The binder covers a surface of helices and adjoining loops on a bacterial TrfB transcriptional repressor protein domain-containing protein, and much of that surface is polar or positively charged. The binder itself is a helical minibinder of 94 residues. All structures and changes in binding described here come from computation, not from experiment.

Target sequence: MARKQTRSMTQEEWDRLLPAMQTFTHLSTEIGHSVLVKGESNKDVAERVGRTKQNVGSTVKRIWDLYQSLAVDIEGEKLRKVDVWIPEKLALKVLKEAEKYAINQSKVE

Starting binder sequence: DEYITPEDVERFEARLQGLSEEALQRIGLQLAELARREGIISDRQFDFLESEFGAFASERDTGSLASAMFDLLELLERKNARADDVIEIFEKNQ

Predicted complex (target, then binder):
């Protein structure tokens, strides 16, 4: 079962993100640009920079999460990504209330 | 030495290979707290790092924890974090 990947950015979007990437190394930034902007595969980038495909994938995910956190920044409200087990009724309430913050989030399955 | 050196960073990075996810999380959060306290990162950058170290996730990708830790250690070295502070965090959480 394959999940469709839709993570990409234009160069213009990348340029707006880059000032917020001060906590990322130059190498991590290069990896992110190669995959998210240039569309290179994780495997090809990993081989070029001497890292594992898993490390490249993890780095790209971290940059993508940063991008999403900044794209839905509502005045006075700090956004957090949560990934925990909770009762189903609570999860449904949370997801319904989260819809108003979904402007730049990836497509939901 | 007053500040962590590139050799210190290499030593710490090598030690990450043997740490549990729980230890990586504890060390990562404490290093992020150090960076915030020293003005190396903003409160907003700290909040993002806190999320990356999985404070509220039931499962963690060890690769993501390690990736975030590598970047944080190199940031601390680049920004002249004090060696004693970083060493203490690693030793306290072995």
């Amino acid at each position: 079962m394959a999940r469709k990947q839709t993570r990409s950015m234009t160069q213009e979007e990348w340029d707006r993100l880059l000032p917020a990437m001060q906590t990322f190394t130059h190498l991590s930034t290069e990896i992110g640009h190669s995959v998210l902007v240039k569309g290179e595969s994780n495997k090809d980038v990993a081989e070029r920079v001497g890292r594992t495909k898993q490390n490249v994938g993890s780095t790209v995910k971290r940059i993508w999460d940063l991008y999403q956190s900044l794209a839905v920044d509502i005045e006075g409200e700090k956004l957090r990504k949560v990934d925990v087990w909770i009762p189903e009724k609570l999860a449904l309430k949370v997801l319904k209330e989260a819809e108003k913050y979904a402007i730049n989030q990836s497509k939901v399955e | 030495d007053e500040y962590i050196t590139p050799e210190d960073v290499e030593r710490f990075e090598a030690r990450l290979q043997g740490l549990s996810e729980e230890a990586l999380q504890r060390i990562g959060l404490q290093l992020a707290e150090l960076a915030r306290r020293e003005g190396i990162i903003s409160d907003r950058q700290f909040d993002f790092l806190e999320s990356e170290f999985g404070a509220f996730a039931s499962e963690r990708d060890t690769g993501s924890l390690a990736s975030a830790m590598f970047d944080l250690l190199e940031l601390l070295e680049r920004k002249n974090a004090r060696a004693d502070d970083v060493i203490e965090i690693f030793e306290k959480n072995q």

In the starting model, helix 4 of the binder lies against target Q22 to T25, S28, T59 and R62. Helix 3 reaches target T23, R62, D65, L66, K78 and R80, and the loop between the two helices meets target D83. Each trial makes one mutation in the parent sequence, meaning the best binder so far, and is compared with it.

Trial 1 makes Q17D in helix 1, where the glutamine has no stable contact with the target. The variant ranks about the same, and the parent sequence is kept. The aspartate finds no partner either, which probably explains why the added charge matters little.

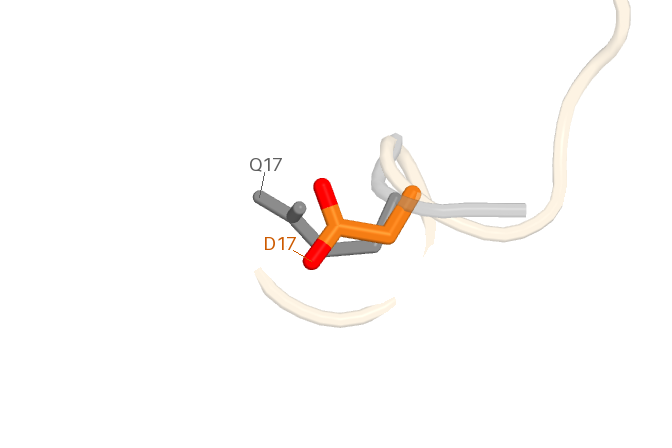
Close-up of Q17D, with the old side chain gray and the new one orange; target residues, blue in close-ups, are too distant to be drawn here. The close-ups each come from a single predicted structure, whose polar contacts are dashed; a bond that most other predictions lack is treated as absent in the text.

In trial 2, F56L replaces a loop phenylalanine that grazes target D83 and V84. The variant is predicted to bind worse. The binder shifts, so that L56 brushes target K61 and binder E59 forms a salt bridge with that lysine, while binder D47 loses its salt bridges to target K78 and R80. The new ion pair apparently does not make up for the loss.

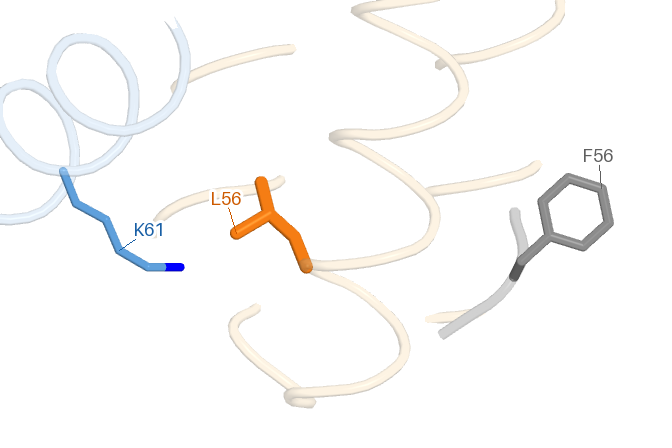
F56L beside target K61, with the old binder superimposed on the new pose.

Trial 3, D61Q, removes the charge from a binder loop residue in marginal contact with target S58. It ranks worse, and the variant cannot be placed on the target with confidence. So slight an original contact does not explain the result, although the aspartate may support the loop's shape or complement the basic surface nearby.

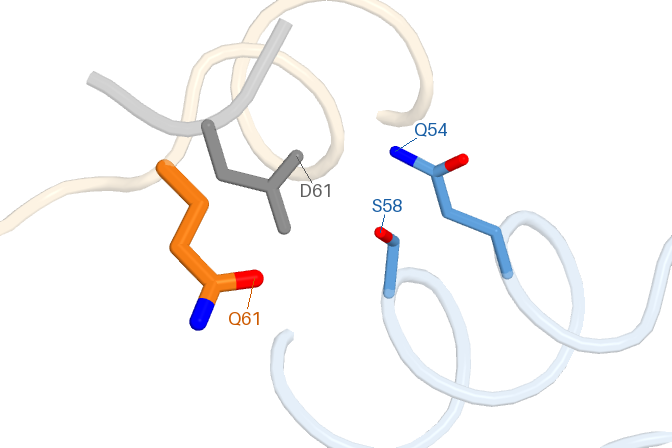
D61Q with target Q54 and S58.

Trial 4 introduces L49V in helix 3, where the leucine only just reaches target T23. The mutation is predicted to be tolerated, with no real gain, and is not carried forward. Valine packs against T23, but binder D47 loses its hold on target R80, and binder R78 its hydrogen bond to the backbone of target Q22. These changes may roughly cancel.

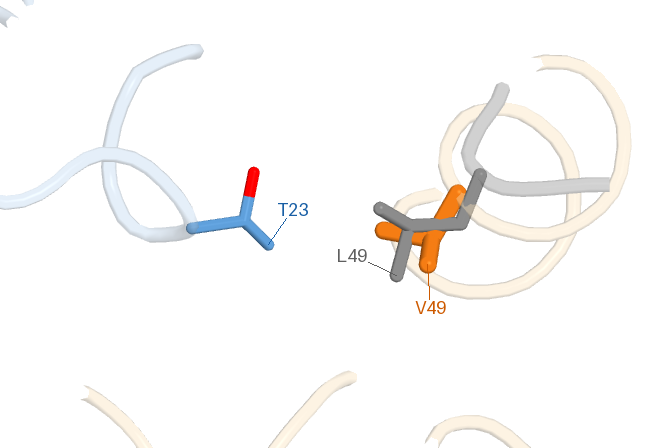
L49V next to target T23.

In trial 5, L75Y changes a helix 4 leucine that rests against target T23. The variant ranks better and becomes the parent sequence. Tyrosine covers both Q22 and T23 of the target, and binder D71 gains packing with target R62. The broader ring probably fits this target loop well enough to outweigh the lost contacts of binder Q45 with T23 and binder R78 with Q22.

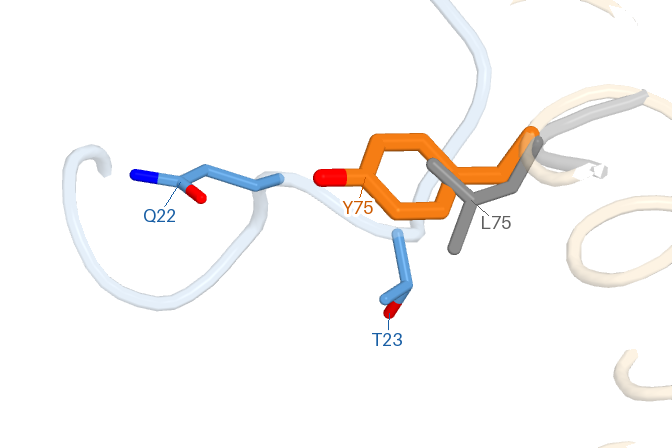
L75Y with target Q22 and T23.

Trial 6 makes S67K in helix 4, where the serine hydrogen bonds to target T59 and R62 and also shares a backbone hydrogen bond with R62. This is predicted to be severely damaging, and no reliable pose emerges. A long, positive lysine is probably unable to fit where a small hydroxyl sat, and it would bring like charge close to the arginine.

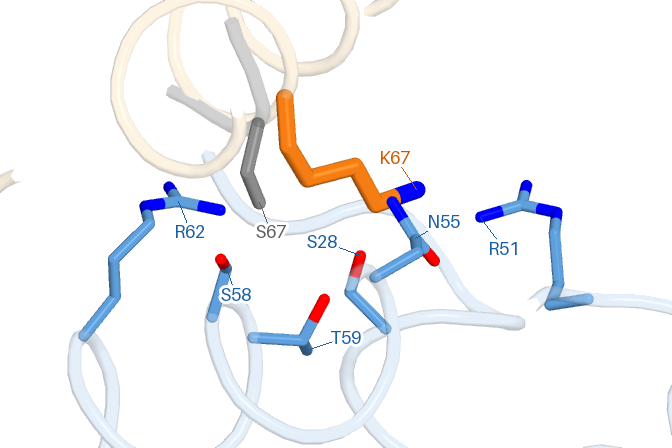
S67K superimposed on the parent pose, with target S28, R51, N55, S58, T59 and R62.

Trial 7, E59L, exchanges a loop glutamate that lightly touches target D83 for a hydrophobic residue. The mutation is expected to hurt. Leucine makes no lasting contact, and packing is lost between binder F48, E52 and F56 and target D65, R62 and R80, respectively. The effect seems indirect, perhaps arising from a change in how the loop and helix 3 sit.

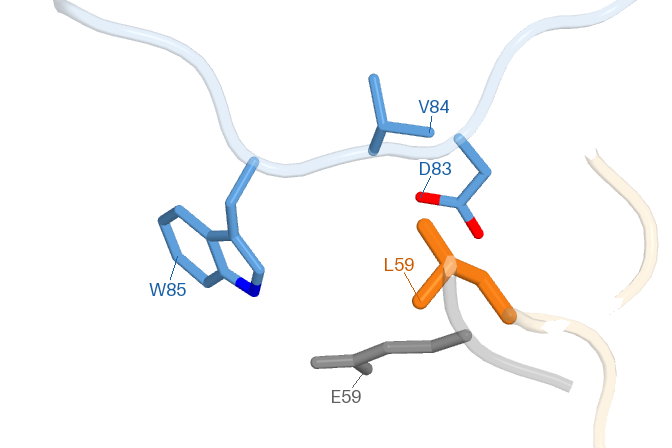
E59L with target D83, V84 and W85.

In trial 8, A57D puts a charge on a loop position that skims target D83 and V84. The variant ranks worse. The aspartate forms a salt bridge with target K61 but also lies near the negative target D65. Binder R78 regains its bond to target Q22, while binder S67 and D71 each lose a contact with target R62 and binder F56 leaves target R80. Repulsion and these losses plausibly outweigh the gains.

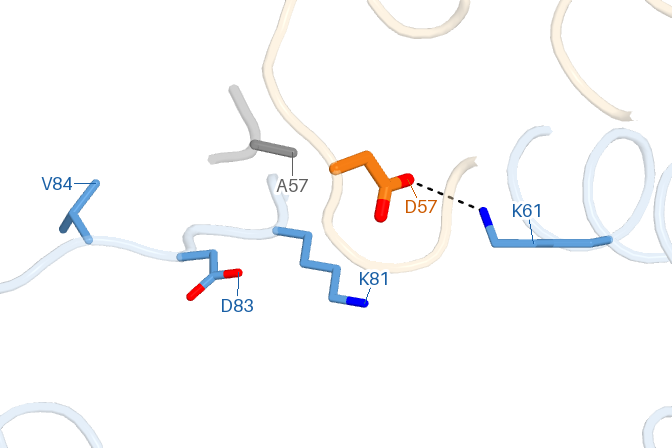
A57D with target K61, K81, D83 and V84.

Trial 9 makes F48L in helix 3, where the phenylalanine lies against target F24, D65 and L66. The mutation is predicted to be advantageous and joins L75Y in the parent sequence. Leucine keeps target L66 and reaches target A20, although binder E52 and D71 lose their packing with target R62. A smaller aliphatic side chain may fit this nonpolar patch more easily, but the contacts alone do not settle the reason.

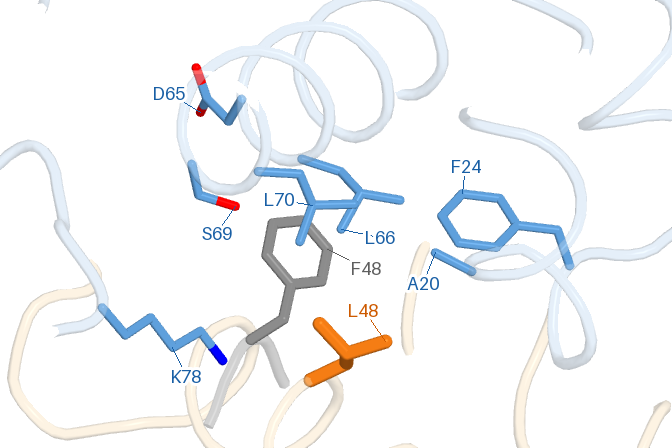
F48L among target residues including A20, F24, D65 and L66.

Trial 10, S64N, enlarges a helix 4 serine at the fringe of target S58, K61 and R62. Predicted binding is worse. Asparagine packs against R62, with no evident change elsewhere. The extra bulk may hinder an arginine that other binder residues also engage, so an added contact need not be a benefit.

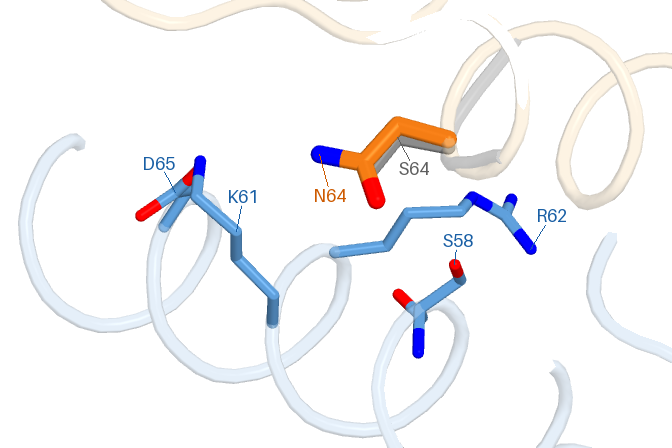
S64N with target S58, K61, R62 and D65.

In trial 11, F70Y adds a hydroxyl to a helix 4 ring that has no persistent target contact in this parent sequence. The ranking is essentially unchanged, and phenylalanine stays. Tyrosine also makes no steady contact, and presumably preserves whatever the ring contributes to the binder.

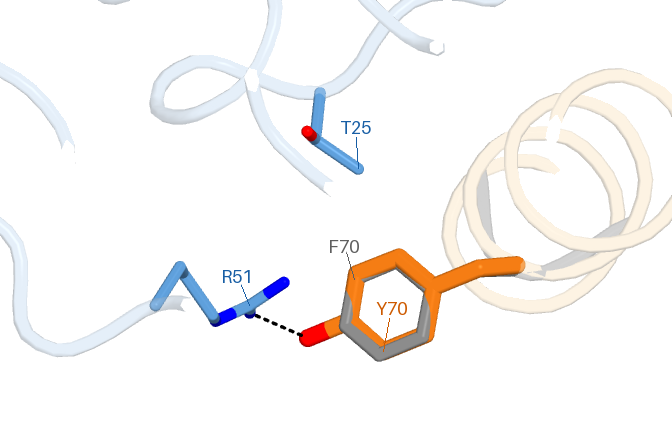
F70Y with target T25 and R51.

Trial 12 makes R60M at a binder loop position that does not consistently touch the target. The variant ranks worse. Methionine is likewise unengaged, but the binder moves: its Q45 gains contacts with target Q22, its L48 trades target A20 for T23, and its S67 loses the hydrogen bonds to target R62. The loop arginine may help to position the interface indirectly.

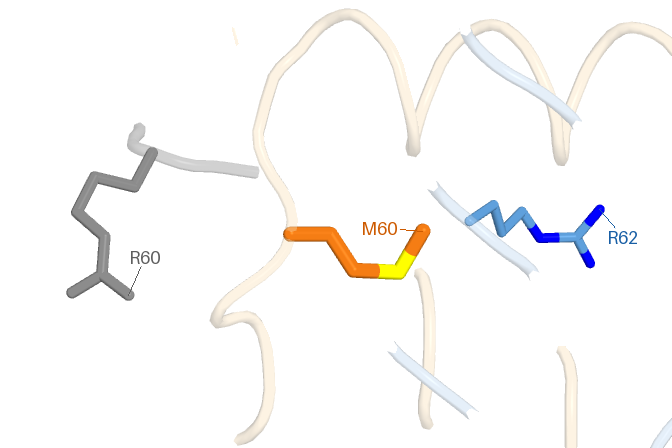
R60M and target R62, with the old binder overlaid on the new pose.

Trial 13, L49F, places an aromatic ring where the helix 3 leucine makes only glancing contact with target T23. The variant is predicted to bind better, and the parent sequence now carries F48L/L49F/L75Y. Phenylalanine packs against T23, and the pose adjusts so that binder L48 moves from target A20 to Q22 and T23, while binder Q45 bonds to the Q22 backbone. Binder S67 gives up its backbone bond with target R62, and binder D71 its packing with target F24. Since valine also packed against T23 without benefit, the gain probably reflects the larger ring and the reseating of helix 3.

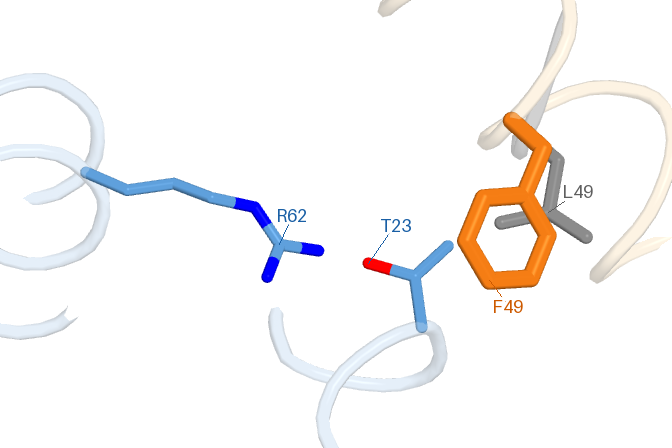
L49F with target T23 and R62, the old binder being superimposed on the new pose.

In trial 14, A68V enlarges a helix 4 alanine that sits against target R62. This mutation is expected to hurt. Valine touches the same arginine, so the contacts offer no clear explanation. Its branched side chain may crowd R62, and valine is generally less favorable than alanine in a helix.

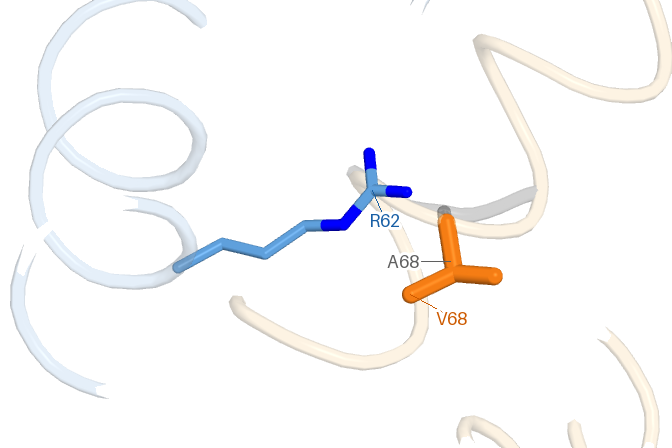
A68V beside target R62.

Trial 15, D71R, reverses the charge of a helix 4 aspartate that hydrogen bonds to target T25 and S28, packs against T25 and forms a salt bridge with target R62. The variant ranks far worse, and its position on the target is uncertain. Arginine probably turns the attraction to R62 into repulsion, and it cannot accept hydrogen bonds as the carboxylate does.

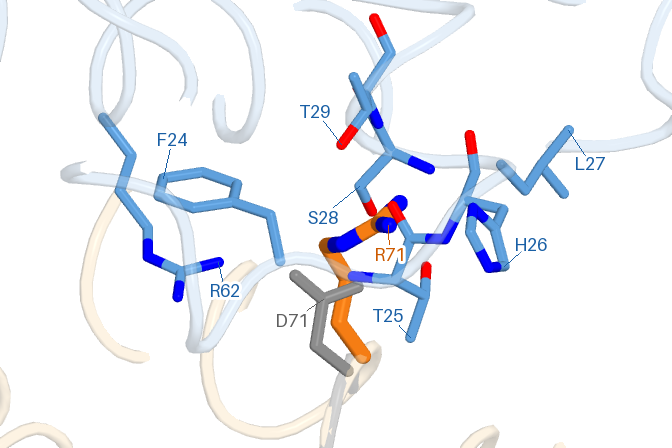
D71R overlaid on the parent pose, with target F24 to T29 and R62.

Trial 16 makes D71S, putting a small neutral residue in place of the same link to target T25, S28 and R62. It is predicted to bind far worse. Serine hydrogen bonds to R62, but the salt bridge and the bonds to T25 and S28 are gone, and binder Y75 no longer packs against target T23. New contacts from binder E52, F56 and S67 do not compensate. Together with D71R, this suggests that the site needs the carboxylate itself.

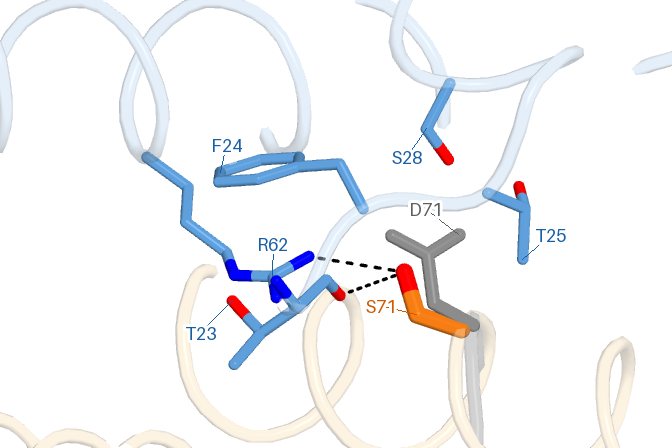
D71S with target T23, F24, T25, S28 and R62.

Trial 17 applies F56L to the current parent sequence, in which the loop phenylalanine has no stable target contact. Here the mutation is predicted to be severely damaging. The pose shifts, leaving L56 grazing target K61 and R62, and binder E59 paired with K61 but close to the like charge of target D65. As leucine displaces the binder in both backgrounds, the ring may serve to organize the loop.

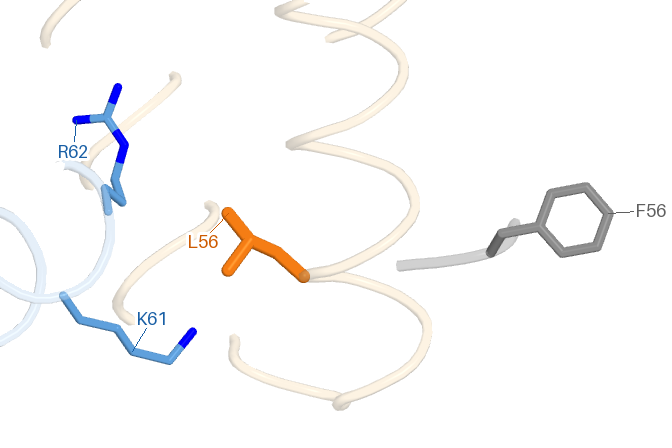
F56L with target K61 and R62, the old binder being overlaid on the new pose.

In trial 18, F70K replaces the helix 4 phenylalanine, which in this parent sequence rests against target R51. The variant ranks far worse and yields no dependable model of the complex. Lysine would remove a flat packing surface and set a positive charge beside the arginine. The earlier tolerance of tyrosine is consistent with a preference for an aromatic ring here.

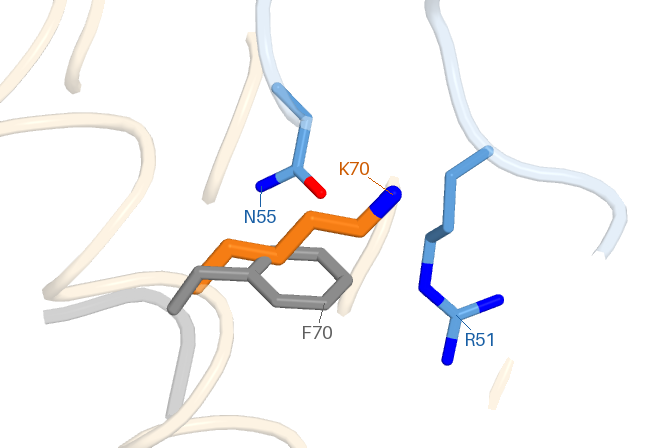
F70K superimposed on the parent pose, with target R51 and N55.

The best design overall is F48L/L49F/L75Y. It ranks far better than the starting binder, and its interface is predicted with confidence.

Final binder sequence: DEYITPEDVERFEARLQGLSEEALQRIGLQLAELARREGIISDRQFDLFESEFGAFASERDTGSLASAMFDLLEYLERKNARADDVIEIFEKNQ

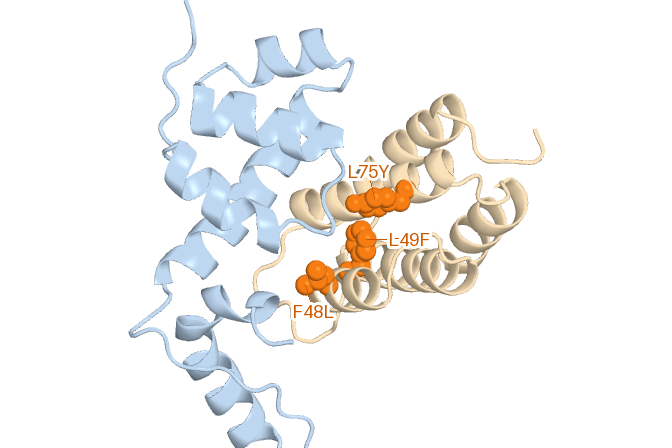
The whole final complex, with the target pale blue, the binder pale orange and the side chains of F48L/L49F/L75Y as orange spheres.

The predictions favor a binder whose helix 4 presents a precise polar center to target R62. Binder position 71 needs an aspartate to link that arginine with target T25 and S28, and position 67 a small hydroxyl to bond with target T59 and R62. Binder S64 and A68, which flank the arginine, are best left small. In the final model, binder E52, D61 and E74 add salt bridges to target R62, K61 and R51, respectively, although only D61 was varied.

Around this center, the predictions favor nonpolar and aromatic packing on the target loop from Q22 to T25. Leucine suits binder position 48, phenylalanine position 49 and tyrosine position 75, where it also hydrogen bonds to the backbone of target Q22 and F24 in the final model. An aromatic ring is preferred at binder position 70, facing target R51.

The changes to avoid, by these predictions, are positive charge at binder positions 67, 70 or 71, loss of the D71 carboxylate, and extra bulk beside target R62. The binder loop also calls for caution: every mutation tried at F56, A57, E59, R60 or D61 is expected to weaken binding, even where the original residue hardly meets the target.